Side-chain changes in a minibinder against an RloB-like protein

A serine near the start of a helix lay at the heart of the binding site on the target, an RloB-like protein from Bacillota. The starting design, a three-helix minibinder of 64 residues, met it with both hydrogen bonds and nonpolar packing. All structures and effects on binding described here were computed, and none has been tested by experiment.

Target sequence: MNRRCVYYVEGECERQLINSLKEQPGMVVPGKVKVYNVIQKLIPKSQLLTIQKDSIVVFLIDTDVDETKYLSQNIDRIRKYCNNVHIVNLLQVLNFEDEIIRSTDVTKVSELTKSKSISNFKSDFCRMKTEDCRKLLERHHFDIDAIWCTRPPQSFEGFAEDNSKRIILKR

Starting binder sequence: MDLADMTDDQLRAHVDEIRRAFWRRHGLPPGAIVDELEDYLLRLLADALGPEDAAELAAAERRQ

Computed backbone of the complex, before any changes:
Amino acid sequence: MNRRCVYYVEGECERQLINSLKEQPGMVVPGKVKVYNVIQKLIPKSQLLTIQKDSIVVFLIDTDVDETKYLSQNIDRIRKYCNNVHIVNLLQVLNFEDEIIRSTDVTKVSELTKSKSISNFKSDFCRMKTEDCRKLLERHHFDIDAIWCTRPPQSFEGFAEDNSKRIILKR
Amino acid sequence: MDLADMTDDQLRAHVDEIRRAFWRRHGLPPGAIVDELEDYLLRLLADALGPEDAAELAAAERRQ
């Protein structure tokens, strides 16, 4: 039986990134990607009860806001309602743009998308075709080992675990 | 038994049974992810759990 994920990601750009990493050949375990802010809202019980047994649940979240109450509650609720699910926190320090700079050869995100300005980056990244996004990341030497591995702010340290990213890699 | 009368464990087991039946009928391996089936199962449980859960699910789907 192949591993499967449910990805809960902060925004549309994170969804685009995960979708591009799932492209052939894929770097990450396949699974549905949901744009859902687990820092600000509880995951509906209906979603929790339908997560398949033995799934990996991935939280891909920003750490630029010092609030973790809902994150803790969502983790507790997964343990309560789900059957044998493993939780993986991928922490962005402090946000998506910072992680892109660390994981590619660009010094500002507008270089990646050849955007008019830094403020246009997210729109341009999210709107391109997923295959084009994959090629763009490859052209700019995207390094899966360099993303989501920066020590987070103190309030998030309890959610960071060594080697958790390896669980979702297909190597 | 009516879904609204089921416990959480019973609901989870019911969902798993629907998946297994679907996989068998369509010749799919166990654990296969079929988006349309998963969407159906979410709606099924949201309706059984009540209006607050159904509203949260509807809000989440609009962001997709």
């Amino acid at each position: 039986m192949n591993r499967r994920c449910v990805y809960y990601v902060e925004g549309e750009c994170e969804r685009q990134l995960i979708n591009s990493l799932k492209e052939q050949p894929g770097m990450v375990v396949p699974g549905k990607v949901k744009v859902y802010n687990v820092i600000q809202k509880l995951i509906p019980k209906s979603q929790l009860l339908t997560i398949q047994k033995d799934s990996i649940v991935v939280f891909l979240i920003d750490t630029d806001v010092d609030e973790t109450k809902y994150l803790s509650q969502n983790i507790d609720r997964i343990r309560k309602y789900c059957n044998n699910v493993h939780i993986v926190n991928l922490l962005q320090v402090l946000n998506f743009e910072d992680e892109i700079i660390r994981s590619t050869d660009v010094t500002k995100v507008s270089e990646l998308t050849k955007s008019k300005s830094i403020s246009n980056f997210k729109s341009d990244f999210c709107r391109m075709k997923t295959e084009d996004c994959r090629k763009l990341l490859e052209r700019h030497h995207f390094d899966i080992d360099a993303i989501w591995c920066t020590r987070p702010p103190q309030s998030f340290e309890g959610f960071a675990e060594d080697n958790s990213k390896r669980i979702i890699l297909k190597r | 038994m009516d879904l609204a009368d089921m416990t959480d464990d019973q609901l989870r087991a019911h969902v798993d049974e629907i998946r297994r039946a679907f996989w068998r009928r369509h010749g799919l391996p166990p654990g296969a992810i079929v988006d349309e089936l998963e969407d159906y199962l979410l709606r099924l449980l949201a309706d059984a759990l009540g209006p607050e859960d159904a509203a949260e699910l509807a809000a989440a789907e609009r962001r997709q």

The first round made the swap D53E in the binder's third helix, where Asp53 hydrogen-bonded to that serine, target Ser46, and to the backbone of Lys45 and Ser46. Predicted binding moved upward, and the variant became the running best. Glu53 kept those bonds and extended its packing from target Ser46 to Pro44 and Lys45. The extra methylene probably added contact while leaving the carboxylate at the start of the target helix, a favorable place for negative charge.

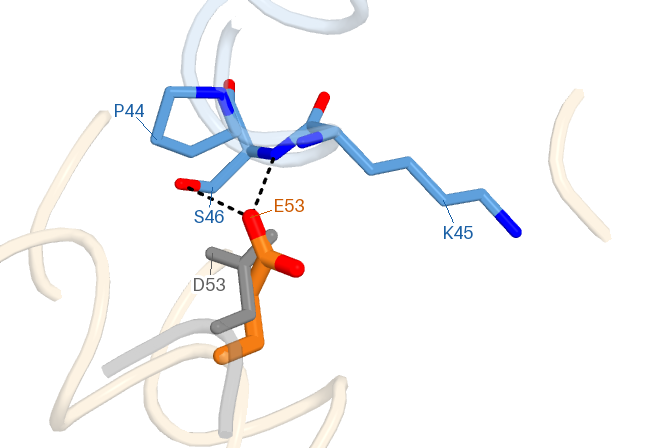
D53E beside target Pro44, Lys45 and Ser46, with the old side chain in gray, the new one in orange and target residues in blue. In every panel, a dashed line is a polar contact in that particular model; only those that persist from model to model count as bonds in the text.

Round two tried A60E+Q64E near the binder's C-terminus. Ala60 rested on target Tyr36, while Gln64 touched Lys34 and hydrogen-bonded to Arg15 and the Val35 backbone. The variant showed essentially no change in computed affinity and was set aside. Glu60 only grazed target Gln47 and Glu64 had no stable partner, suggesting that the original contacts contributed little.

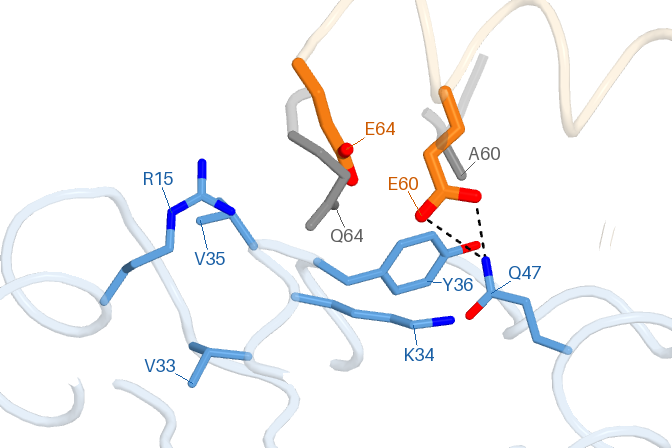
A60E+Q64E with target Arg15, Lys34, Val35, Tyr36 and Gln47.

Round three introduced L45F+L49F in the second helix. Binder Leu45 lay against target Ser46, Leu49 and Thr50, and binder Leu49 against target Lys45 and Ser46. This design was predicted to fall far short of the running best. It could not be placed reliably on the target; the rings may have been too bulky, although their effects were not separated.

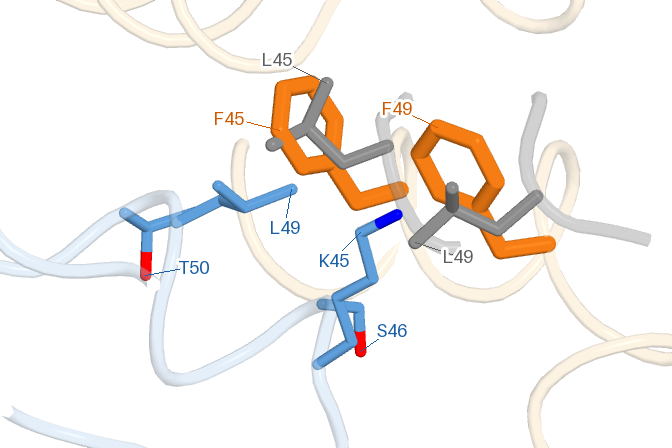
L45F+L49F with target Lys45, Ser46, Leu49 and Thr50.

In round four, R12K+E38H replaced an arginine bonded to the backbone of target Tyr81 and a glutamate that brushed target Thr50 and Gln52. Modeled binding went sharply downward. Lys12 lay on target Leu49 without the backbone bond, and His38 met target Lys32, which lost its salt bridge to binder Asp39. Either polar loss could have been responsible.

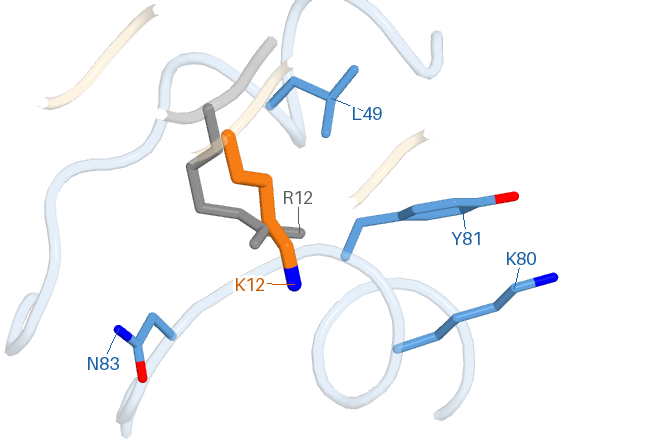
R12K with target Leu49, Lys80, Tyr81 and Asn83.

Round five tested H14K at a first-helix position with no lasting target contact. Expected affinity was about the same, and the swap was not kept. Lys14 likewise found no partner, which probably explained the indifference.

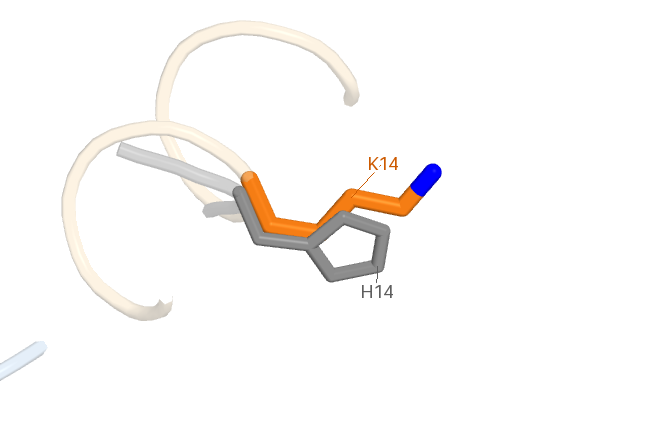
H14K, with no target residue near enough to be drawn.

Round six applied L49Y to the binder leucine lying against target Lys45 and Ser46. In the model, the binder underperformed the running best by a wide margin. Tyr49 kept both contacts and reached target Leu49, but binder Glu53 lost its bond to the Lys45 backbone and binder Asp8 left target Tyr81. The larger ring apparently disturbed the neighboring fit.

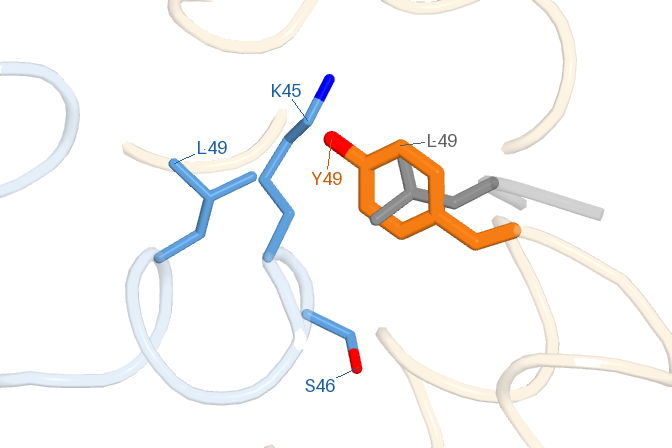
L49Y with target Lys45, Ser46 and Leu49.

Round seven made R12Q+R19K in the first helix. Arg12 bonded to the target backbone at Tyr81, while Arg19 did so at Thr50 and also leaned on Gln52. Predicted binding dropped steeply, and no dependable complex emerged. The shorter side chains may have been unable to reproduce arginine's backbone bonds, but neither swap could be blamed individually.

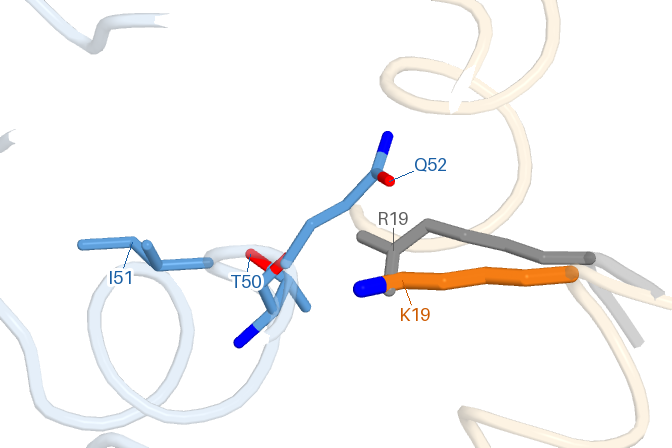
R19K, overlaid on the earlier design's pose, with target Thr50, Ile51 and Gln52.

Round eight returned to binder Leu49, the neighbor of target Lys45 and Ser46, with L49A. The result was a large loss in computed affinity. Ala49 made no steady contact, and binder Glu53 again lost its bond to the target Lys45 backbone. Since both a larger and a smaller residue had this effect, leucine seemed to be the size that supported the adjacent hydrogen bonds.

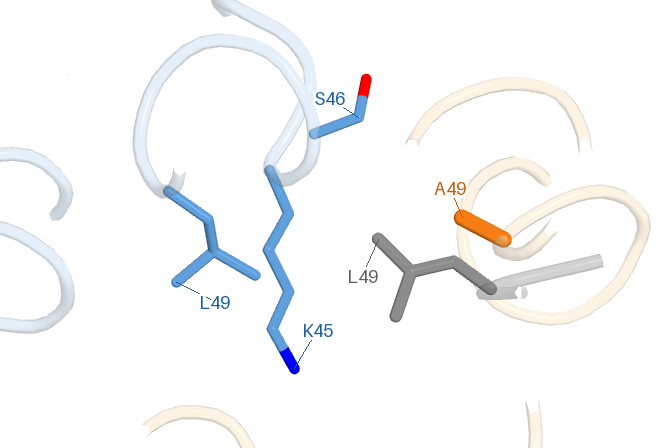
L49A with target Lys45, Ser46 and Leu49.

In round nine, A46V altered a second-helix alanine in faint contact with target Ser46. The binder was expected to perform far below the running best, and its position on the target became uncertain. Valine branches at the beta carbon, which may have crowded the serine or weakened the binder's helix.

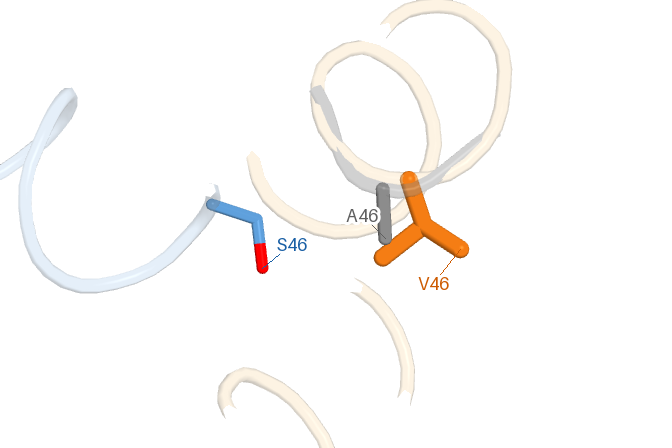
A46V, overlaid on the earlier design's pose, with target Ser46.

Round ten brought V15F to the first helix, where Val15 lightly touched target Thr50. The predicted direction of binding was strongly downward. No trustworthy pose was available to explain this, though the space may simply have been too small for a phenyl ring.

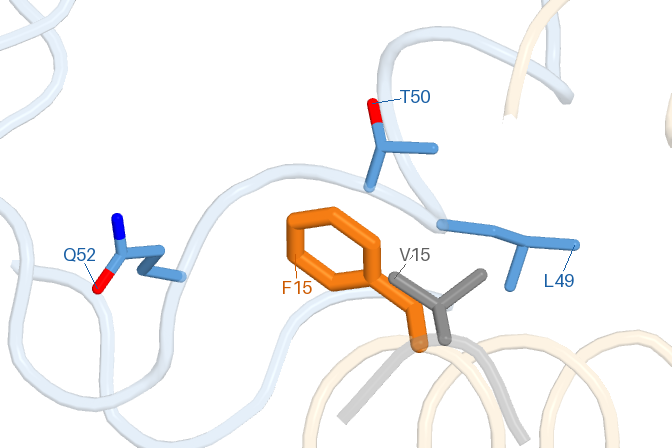
V15F, overlaid on the earlier design's pose, with target Leu49, Thr50 and Gln52.

Round eleven applied L45V to the binder leucine covering target Ser46, Leu49 and Thr50. The variant gave a gain in modeled affinity and was carried forward with D53E. Val45 retained the same partners, while binder Leu57 gained contact with target Gln47 and binder Ala60 with target Pro44. A shorter side chain plausibly let the third helix settle closer.

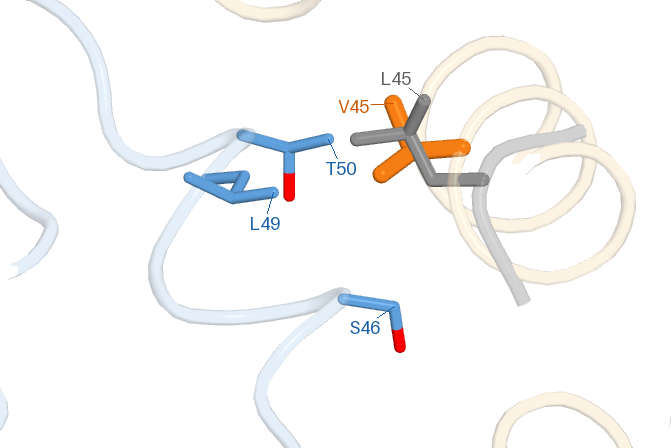
L45V with target Ser46, Leu49 and Thr50.

Round twelve tried L11F in the first helix, where Leu11 only just reached target Leu49. The binder was predicted to underperform the running best. Phe11 packed against that leucine and new salt bridges formed elsewhere, but binder Leu49, Leu57 and Ala60 lost contact with target Leu49, Gln47 and Tyr36, respectively. Better local packing seemed to come at the expense of the wider fit.

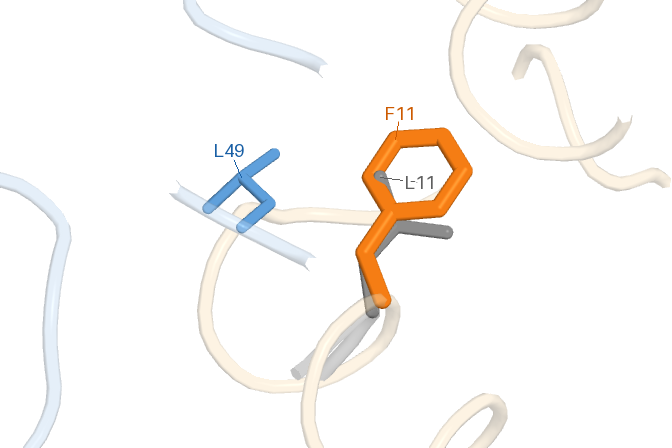
L11F with target Leu49.

In round thirteen, I33W changed a loop residue that skimmed target Arg4, Pro30, Gly31 and Gln52. Computed binding moved in neither direction, so the running best stood. Trp33 lay against target Lys32 and binder Glu38 bonded to target Gln52, but binder Asp39 and Trp23 lost their respective contacts with those residues. The gains and losses may have canceled.

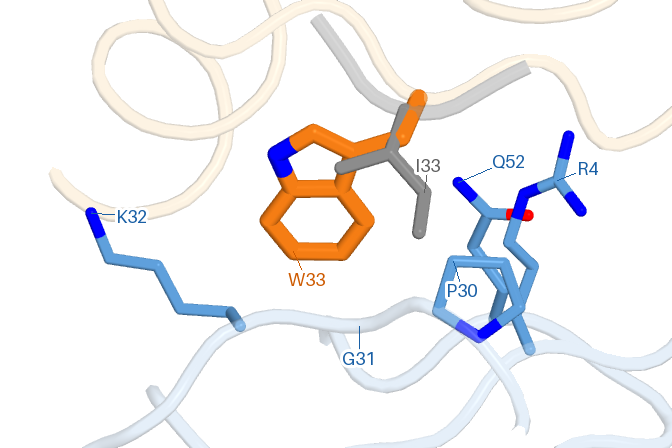
I33W with target Arg4, Pro30, Gly31, Lys32 and Gln52.

Round fourteen made L57F in the third helix, where Leu57 rested on target Gln47. The variant suffered a large loss in predicted affinity. Its bound arrangement was unresolved, leaving a clash between the rigid ring and the target helix as only a conjecture.

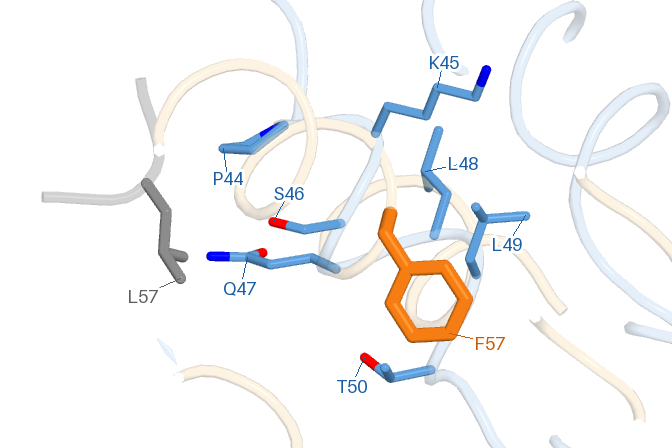
L57F, overlaid on the earlier design's pose, with target residues Pro44 through Thr50.

Round fifteen tested V45P at the binder valine seated on target Ser46, Leu49 and Thr50. The modeled binder fared far worse than the running best and had no convincing placement. Proline lacks the amide hydrogen needed within a helix, so it probably distorted the second helix where it faced the target.

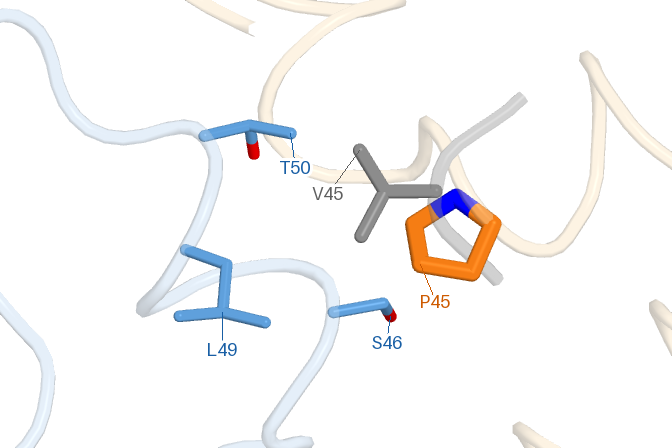
V45P, overlaid on the earlier design's pose, with target Ser46, Leu49 and Thr50.

Round sixteen introduced I33Y+A46E. Ile33 had glancing contacts with target Arg4, Pro30, Gly31 and Gln52, as Ala46 did with target Ser46. Predicted binding rose, and both swaps joined the running best. Tyr33 lay along target Pro30, Gly31 and Lys32 and hydrogen-bonded to the Lys32 backbone, while Glu46 packed against Ser46. The pose shifted, giving up some packing but adding salt bridges from binder Asp35 to target Lys32 and from binder Glu52 to target Lys45. These polar contacts may have driven the gain, which could not be assigned to either swap alone.

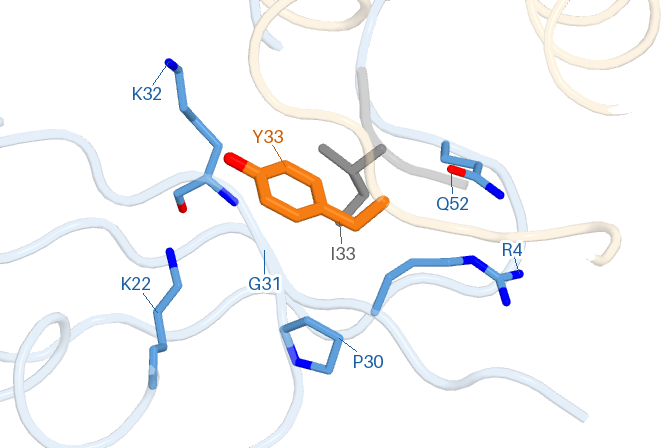
I33Y with target Arg4, Lys22, Pro30, Gly31, Lys32 and Gln52.

In round seventeen, E53R replaced the glutamate that touched target Pro44 and hydrogen-bonded to Lys45 and Ser46. The variant showed a large loss in expected affinity. Arg53 held no stable contact, and the salt bridge from binder Glu52 to target Lys45 disappeared. Arginine, a positively charged donor, presumably could not stand in for an acceptor at the start of the target helix.

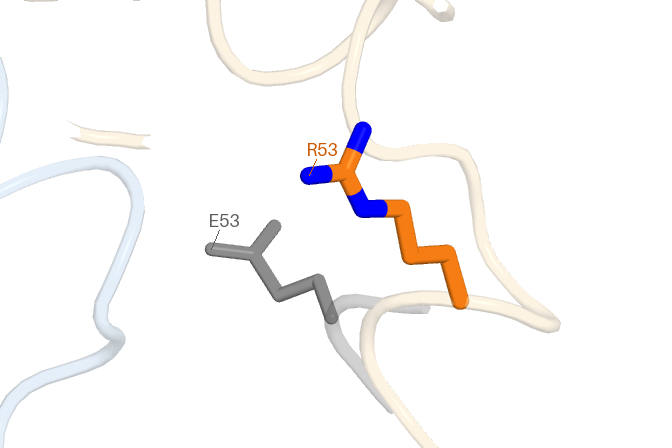
E53R, with the old binder overlaid on the new pose and no target residue near enough to be drawn.

Round eighteen made L41M+E46I in the second helix, where Leu41 grazed target Thr50 and Glu46 lay on target Ser46. The binder was computed to underperform the running best. Met41 and Ile46 touched those partners only lightly; binder Tyr33 lost its backbone bond, and binder Asp39 and Glu52 their salt bridges. Beta branching at position 46 was again a plausible cause, although the methionine could not be excluded.

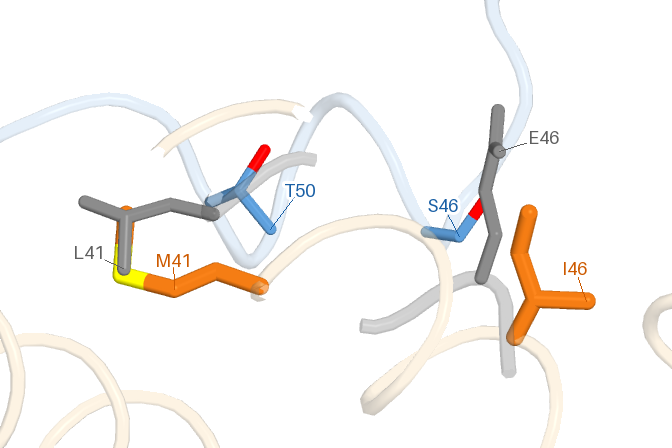
L41M+E46I with target Ser46 and Thr50.

The best design overall was therefore that of round sixteen, I33Y+L45V+A46E+D53E. It was predicted to bind far better than the starting design, and its interface was modeled with confidence.

Final binder sequence: MDLADMTDDQLRAHVDEIRRAFWRRHGLPPGAYVDELEDYLLRLVEDALGPEEAAELAAAERRQ

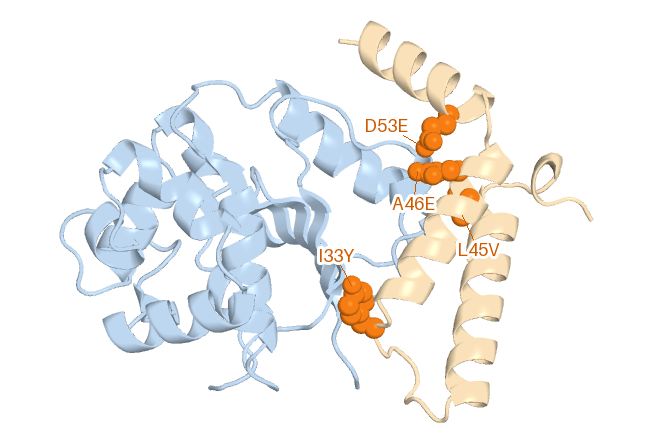
The whole final complex, with the target in pale blue, the binder in pale orange and side chains that differ from the start as orange spheres.

Taken together, the predictions favored a binder fitted closely around target Lys45 and Ser46. Glutamate at binder position 53 supplied the hydrogen bonds, with a compact valine at 45 and a leucine at 49 packing alongside. Tyrosine at 33 and glutamate at 46 were favored as a pair. Arginines at 12 and 19, which reached the target backbone, appeared worth keeping, although neither was changed alone. Around this core, binder Asp8, Asp35, Asp39, Glu52 and Glu56 answered the positive charges of target Lys32, Lys45 and Arg77.

The swaps at binder positions 14, 60 and 64 made little predicted difference. The models disfavored aromatic rings at 11, 15, 49 and 57, alanine at 49, proline at 45, arginine at 53 and probably any beta-branched residue at 46. Along the binder's helices, they preferred moderately sized aliphatic side chains that left its polar groups within reach of the target backbone.